# Side-chain changes in a nanobody against a flavin reductase-like protein

The target is a flavin reductase like domain-containing protein from Pseudomonadota.

Target sequence: MEFDTRSLRDALGLFVTGVTVITARNEAGVPFGVTANSFNSVSMDPPLILWSLSRASRNVSAFKKAEHFCVHILRENQQELSRRFAMSDIDKFEGMEFEPGAGGVPILPGSAARLECRTYAQHDGGDHVIFLGEVIRIAADHDARPLLFHGGRYAVLSDTINS

Starting nanobody, numbered sequentially along the chain like the target: QVQLQESGGGLVQAGGSLRLSCAASGTIFEDSPYGWYRQAPGKERELVASIISEDFTYYADSVKGRFTISRDNAKNTVYLQMNSLKPEDTAVYYCAVVEPDPYSLDDYKQYWGQGTQVTVSS

The predicted pose of the binder on its target:
Amino acid sequence: MEFDTRSLRDALGLFVTGVTVITARNEAGVPFGVTANSFNSVSMDPPLILWSLSRASRNVSAFKKAEHFCVHILRENQQELSRRFAMSDIDKFEGMEFEPGAGGVPILPGSAARLECRTYAQHDGGDHVIFLGEVIRIAADHDARPLLFHGGRYAVLSDTINS
Amino acid sequence: QVQLQESGGGLVQAGGSLRLSCAASGTIFEDSPYGWYRQAPGKERELVASIISEDFTYYADSVKGRFTISRDNAKNTVYLQMNSLKPEDTAVYYCAVVEPDPYSLDDYKQYWGQGTQVTVSS
């Protein structure tokens, strides 16, 4: 059995994910960030997470040099923020308020959770780079409902199975 | 499978107006972002305007206040209203639509139209 790229992408899209916006500063201190849904946990000791970024991204070189980054787990009503940070060729931070986090990285308001990370390692992932981060600070709103991505569409949680 | 057809270009005097249209056909998600790009001779293609969602648009600094992007979902058409045109706006204008990958938010595809020439005479 052979498969084409579209069939693989469709099959992978059945796996529902949360949505993140990941922020950092480049060597000139300029803030940058991207939307990603490749986030996953890795380890508790040390506390590690991973995410991956396409080598075609304009941000990949800056992320490879960043010593810190922040992962924002998006809330169900943050679709516009997700779309904004998924775009290329725009000033994503224009008109935005944000606070400095660990290493001075932008902390965006309103997320369901944020994980401030020190870059731990980077690995070759084919047409992506895999980034590992060591979590050094967290904040979470445990009542928040997350933004989901499934089959190329944003979604929200329904009811929990045992609630 | 997605096809985009631009129209509305032409020759116009400085200070004049044009309205570009981008008609989309094929399978497109209703809420896909669209962008207008332009490429002048000897220059790289640059983003001019994007409509990212119904309530969120982006404009390059060089066109802010003069250009307006809008969408008519019933006609699968995106427009670029260009006012107060300047000779430096002369370029081939391209429409593009972004289709998010079914599995990945950072592996999106852009589909491009054939382009329409805009020439602004002084």

Every structure and binding outcome here is a computational prediction, not a measurement.

1. The first candidate changes the binder's Pro33 to Phe in CDR1 and Tyr103 to Val in CDR3. Against the starting design, it loses on predicted affinity. Originally, Pro33 rests on target Met87, while Tyr103 lies against target Arg9 and Leu12 and hydrogen-bonds through its backbone to Asn37. The candidate cannot be placed reliably, so we cannot tell which change is responsible.

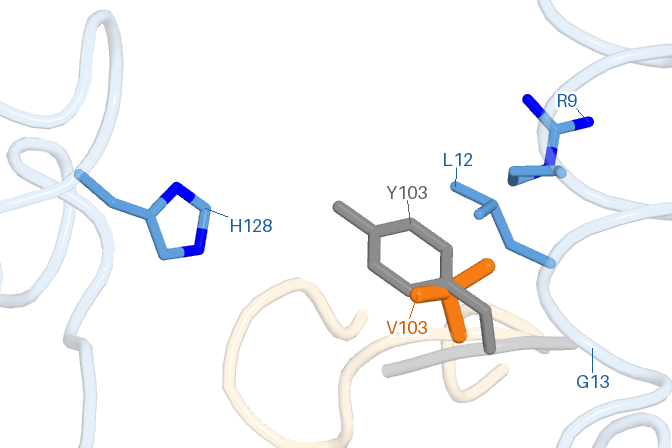
Tyr103 to Val near target Arg9, Leu12 and His128, with the old side chain gray, the new one orange and target residues blue. Here and below, any dashes link polar atoms that lie close in one sampled model; the text follows the consensus of the predictions, so the two can differ.

2. Next come Phe29 to Trp in CDR1 and Leu105 to Ser in CDR3. I'd call this pair a heavy loser for predicted binding. Phe29 touches target Arg153, and Leu105 nestles among target Val19, Thr35, Asn37, Phe149 and Tyr154. No trustworthy pose emerges. A small, polar serine would plausibly leave that largely hydrophobic pocket underfilled, though the tryptophan may contribute too.

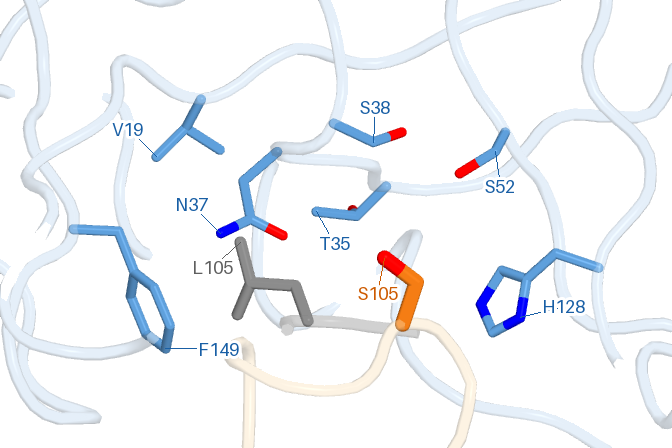
Leu105 to Ser, laid onto the earlier design's pose, near target Val19, Thr35, Asn37 and Phe149.

3. The variant with Val98 to His in CDR3 is set against the running best, and its predicted binding is superior. Valine makes no consistent contact, whereas histidine reaches target Ala86 and Met87. The longer side chain probably covers surface that was going unused, outweighing the lost contact between binder Phe56 and target Glu80. His98 is carried forward.

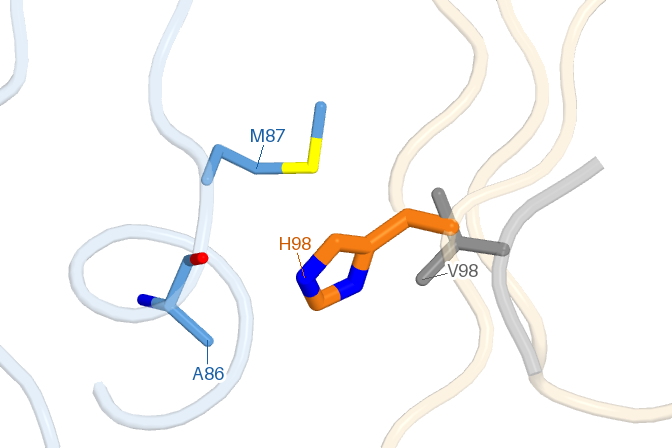
Val98 to His beside target Ala86 and Met87.

4. What Pro102 to Ser in CDR3 does, basically, is leave predicted binding about as it was. Both residues make a backbone-to-backbone hydrogen bond with target Gly152. Such a bond needs no particular side chain, which may explain the tolerance. The running best keeps proline.

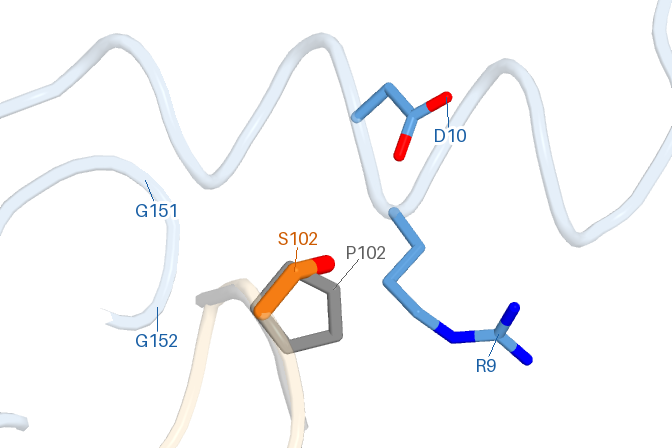
Pro102 to Ser near target Arg9, Asp10, Gly151 and Gly152.

5. If Phe56 to Tyr in CDR2 and Asp101 to Ser in CDR3 are made, binding is expected to be far poorer. Phe56 leans on target Arg84, and Asp101 forms a salt bridge with target Arg9. The candidate has no dependable pose. Removing the negative charge is a reasonable suspect, but its effect cannot be separated from that of tyrosine's added hydroxyl.

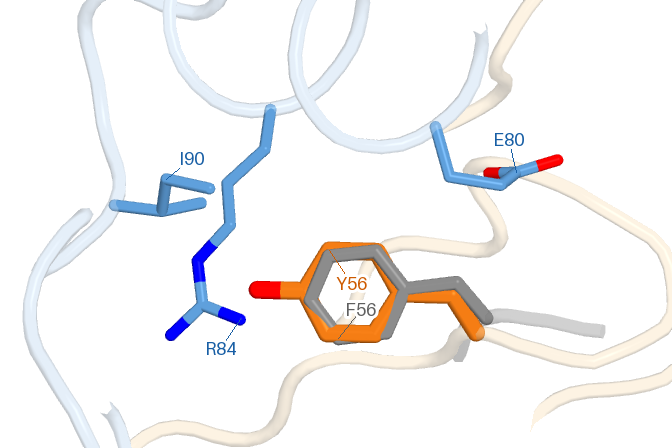
Phe56 to Tyr near target Glu80, Arg84 and Ile90.

6. Here Asp31 to Val in CDR1, with Ser104 to Leu in CDR3, lowers predicted binding. Asp31 holds target Arg83 through a salt bridge and a backbone hydrogen bond; valine touches it but keeps neither. Leu104, like the serine it replaces, only grazes the target around Asn37. The likely reading is that polar bonds are given up with little hydrophobic contact in return.

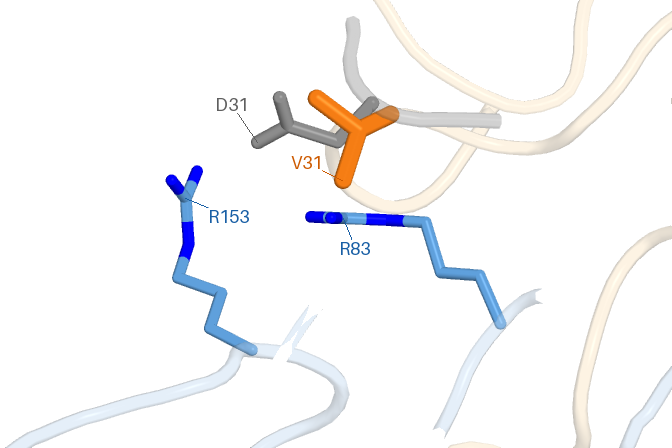
Asp31 to Val near target Arg83 and Arg153.

7. Against the running best, the variant with Phe56 to Leu in CDR2 roughly ties on predicted affinity. Leucine sits against target Arg84 as phenylalanine does, so an aromatic ring seems optional here. Some contacts elsewhere drop away, including binder His98 with target Ala86, at no evident cost. Phe56 stays.

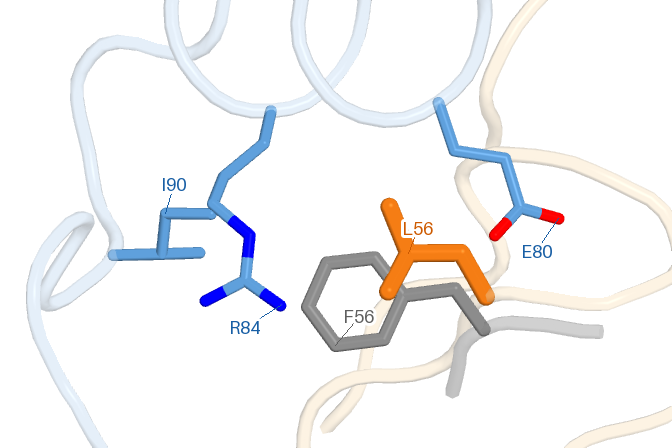
Phe56 to Leu near target Glu80, Arg84 and Ile90.

8. Both changes here are in CDR3: Leu105 to Phe and Asp107 to Gly. I'd call the pair a loser for modelled binding. Phenylalanine occupies leucine's pocket and also touches target Ala36, but the backbone hydrogen bond to target Asn37 disappears, as does binder Tyr108's bond to target Ser88. Gly107 gives up faint contacts with target Ser54 and His128. The bulkier ring may displace the loop, or glycine may loosen it.

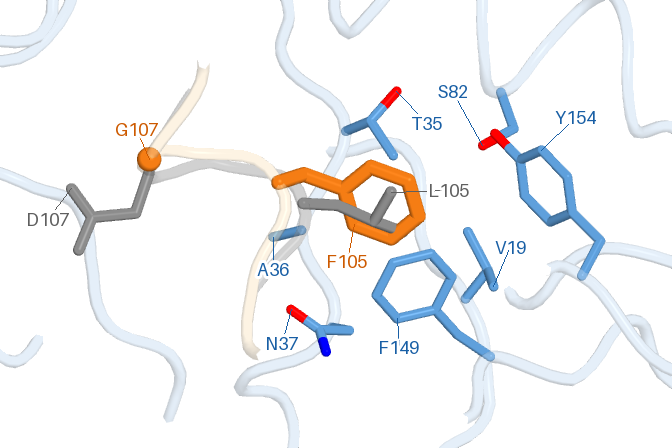
Leu105 to Phe and Asp107 to Gly, with target Val19, Thr35, Ala36, Asn37, Phe149 and Tyr154.

9. A candidate with Tyr58 to Gln in CDR2 and Gln110 to Lys in CDR3 is compared with the running best, and its computed binding is superior. Tyrosine simply lies on target Ile90; glutamine keeps that contact and hydrogen-bonds to target Glu94 and the backbone of Asp91. Lys110 turns a glancing contact with target Asp89 into a salt bridge. A hydrogen-bond donor and a positive charge both suit this acidic loop, so either could drive the gain. Both are carried forward.

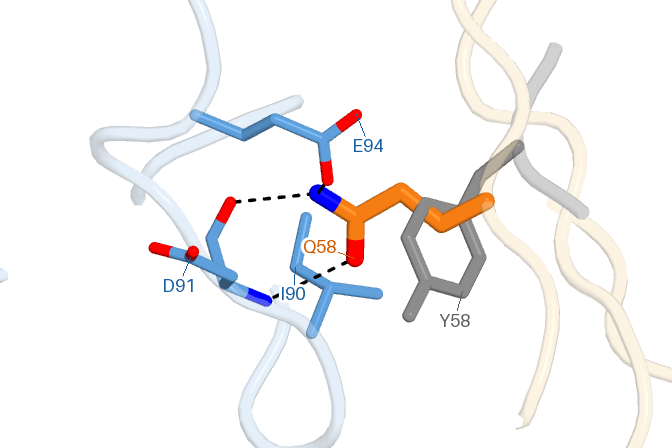
Tyr58 to Gln beside target Ile90, Asp91 and Glu94.

10. Making Pro33 to Gly in CDR1 together with Tyr103 to Asp in CDR3 basically leaves predicted binding where it was. Proline now rests on target Arg83 and Met87, whereas glycine only brushes Met87. Asp103 preserves tyrosine's contacts and adds a salt bridge to target Arg9. A loss in one loop may be cancelling a gain in the other. Neither change is kept.

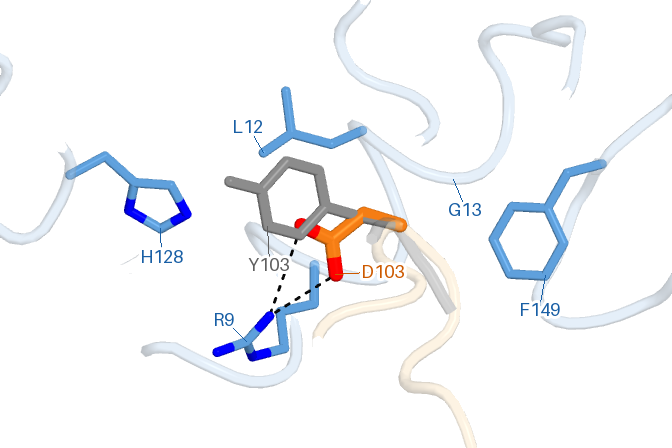
Tyr103 to Asp near target Arg9, Leu12 and His128.

11. If Pro102 to Leu and Asp106 to Ser are made in CDR3, predicted binding is comparable. Leu102 retains the backbone bond to target Gly152 and also touches target Asp10. Asp106 contacts target Leu53 and hydrogen-bonds to His128 and the Ser54 backbone; serine bonds to the target's Thr35 backbone instead. Both positions appear accommodating, although opposing effects could be hidden. The running best stands.

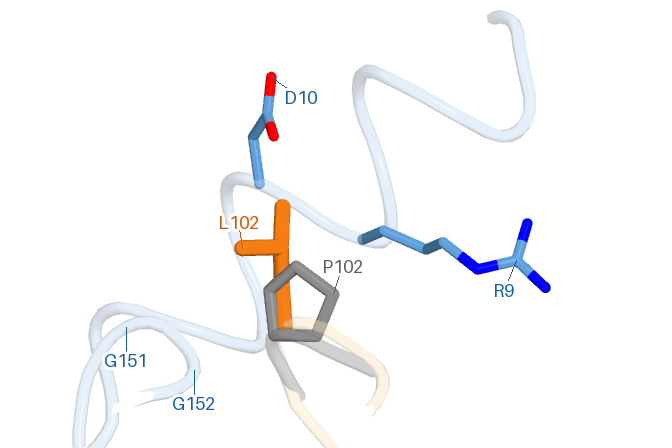
Pro102 to Leu near target Arg9, Asp10, Gly151 and Gly152.

12. Here Glu30 to Asp in CDR1, with Ile52 to Val in CDR2, raises predicted binding. Either acid at position 30 only skims target Arg83. Ile52 contacts target Arg83, Met87 and Ile90, while the smaller valine settles against Arg83 and Arg84. A better fit on that helix is conceivable, but the contacts do not clearly explain the gain or assign it to one change. Both join the running best.

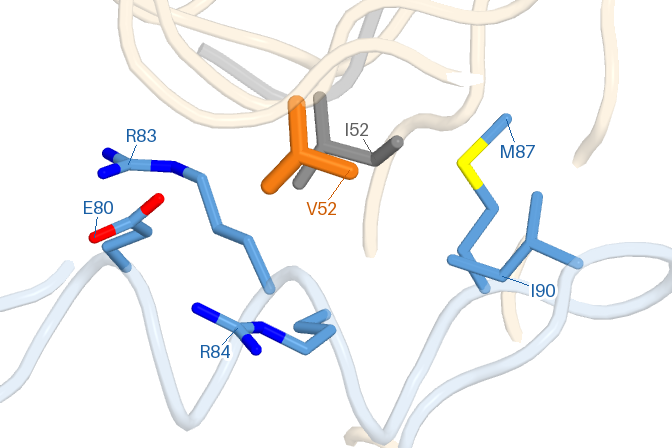
Ile52 to Val near target Arg83, Arg84, Met87 and Ile90.

13. Against the running best, the variant with Pro33 to Ser in CDR1 loses on predicted affinity. Serine keeps proline's contact with target Met87 but loses Arg83. Binder Asp31 also loses its backbone bond to Arg83, despite gaining a salt bridge with target Arg153. Proline's rigid ring probably helps position this loop, which would fit the offsetting effects suggested for candidate 10. Pro33 stays.

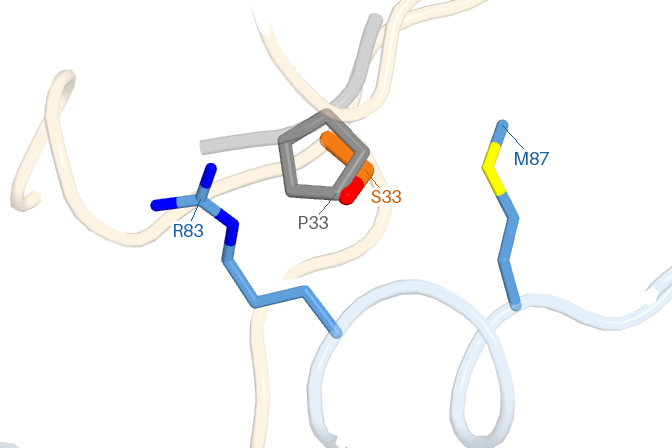
Pro33 to Ser beside target Arg83 and Met87.

14. Now Pro33 to Ser is combined with Ser50 to Lys in CDR2. I'd call this a heavy loser for predicted binding. Ser33 again misses target Arg83. Where Ser50 scarcely reaches target Met87 and Ile90, lysine presses on both and forms a salt bridge with Asp89, while the binder's framework Leu47 loses contact with Asp89. The drop exceeds that from Ser33 alone, so lysine seems to add harm, perhaps by crowding the site.

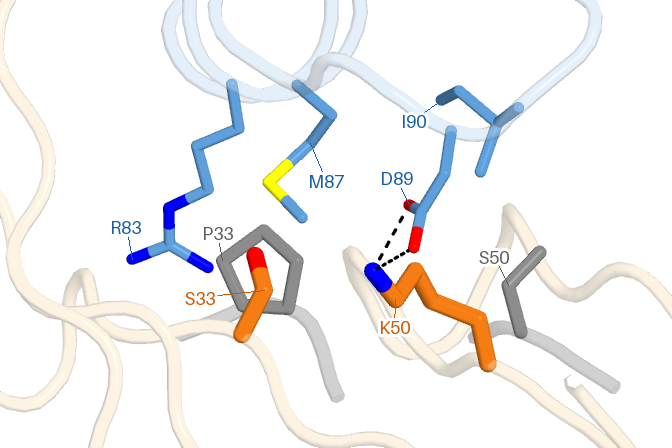
Ser50 to Lys and Pro33 to Ser near target Arg83, Met87, Asp89 and Ile90.

15. The variant with Pro100 to Leu in CDR3 is set against the running best, and its modelled binding is inferior. Proline rests on target Phe149; leucine meets target Tyr154 instead. Both are nonpolar contacts with a ring, so the cost may come from losing proline's particular fit or its restraint on the loop. Pro100 stays.

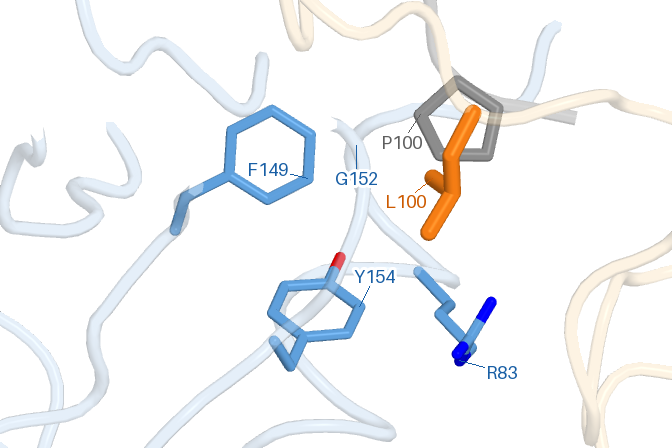
Pro100 to Leu near target Phe149, Gly152 and Tyr154.

16. What Pro100 to Leu does when paired with Ser104 to Arg, also in CDR3, is reduce predicted binding. Leu100 again swaps target Phe149 for Tyr154. Arginine replaces serine's faint contacts with hydrogen bonds to the target's Ser52 and His128. These do not make up for the leucine, and the candidate is dropped; arginine's effect on its own remains unknown.

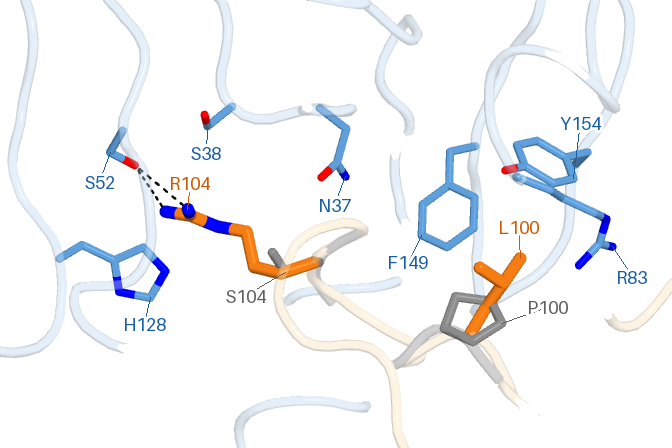
Ser104 to Arg and Pro100 to Leu near target Asn37, Ser52, His128, Phe149 and Tyr154.

17. If Phe29 to Glu in CDR1 and Gln58 to Met in CDR2 are made, binding is expected to be far poorer. Phenylalanine lies against target Gly152 and Arg153, which glutamate hardly reaches, forming no salt bridge despite its charge. Methionine touches target Ile90 and Asp91 but lacks glutamine's hydrogen bonds to Asp91 and Glu94. Either loss could matter, and neither change is kept.

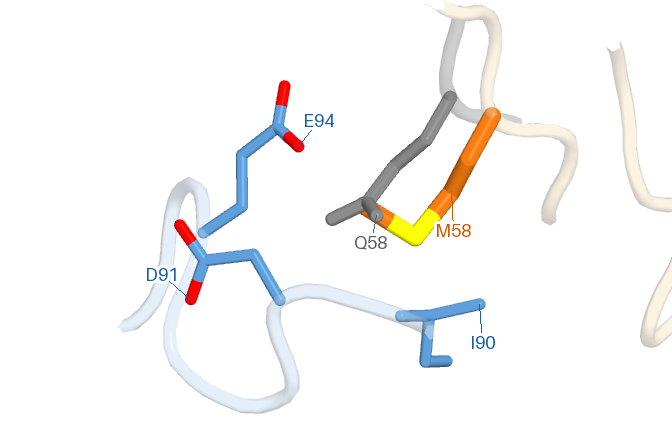
Gln58 to Met beside target Ile90, Asp91 and Glu94.

The best design overall is candidate 12, carrying Glu30 to Asp, Ile52 to Val, Tyr58 to Gln, Val98 to His and Gln110 to Lys. It is predicted to bind far better than the start, with moderate confidence in the modelled interface.

Final sequence: QVQLQESGGGLVQAGGSLRLSCAASGTIFDDSPYGWYRQAPGKERELVASIVSEDFTQYADSVKGRFTISRDNAKNTVYLQMNSLKPEDTAVYYCAVHEPDPYSLDDYKKYWGQGTQVTVSS

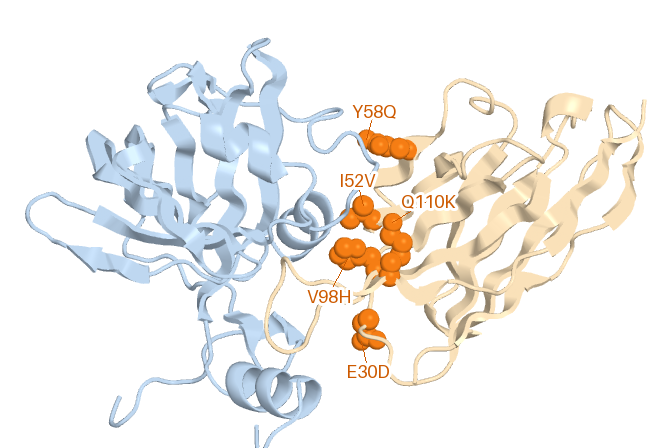
The whole final complex, with the target pale blue, the binder pale orange and side chains that differ from the start as orange spheres.

The predictions favor a CDR3 with a medium-sized hydrophobic residue, Leu105, in the target pocket around Val19, Phe149 and Tyr154, and an acid, Asp101, facing target Arg9. Along the target's Arg83 to Met87 stretch, they favor binder Asp31, Pro33, the compact Val52 and His98. The acidic loop from target Asp89 to Glu94 suits a hydrogen-bond donor at binder position 58 and a positive charge at 110, while target Arg153 suits the ring of Phe29. Only His98, Pro33 and Pro100 have their preference supported by single changes; the rest are inferred from pairs and contacts.

Binder positions 56 and 102 tolerate some substitution, and 103 and 106 may too. The predictions argue against replacing Pro33 or Pro100, putting a much smaller or bulkier residue at 105, removing the acids at 31 and 101, or placing lysine at 50, where even a new salt bridge comes with weaker modelled binding.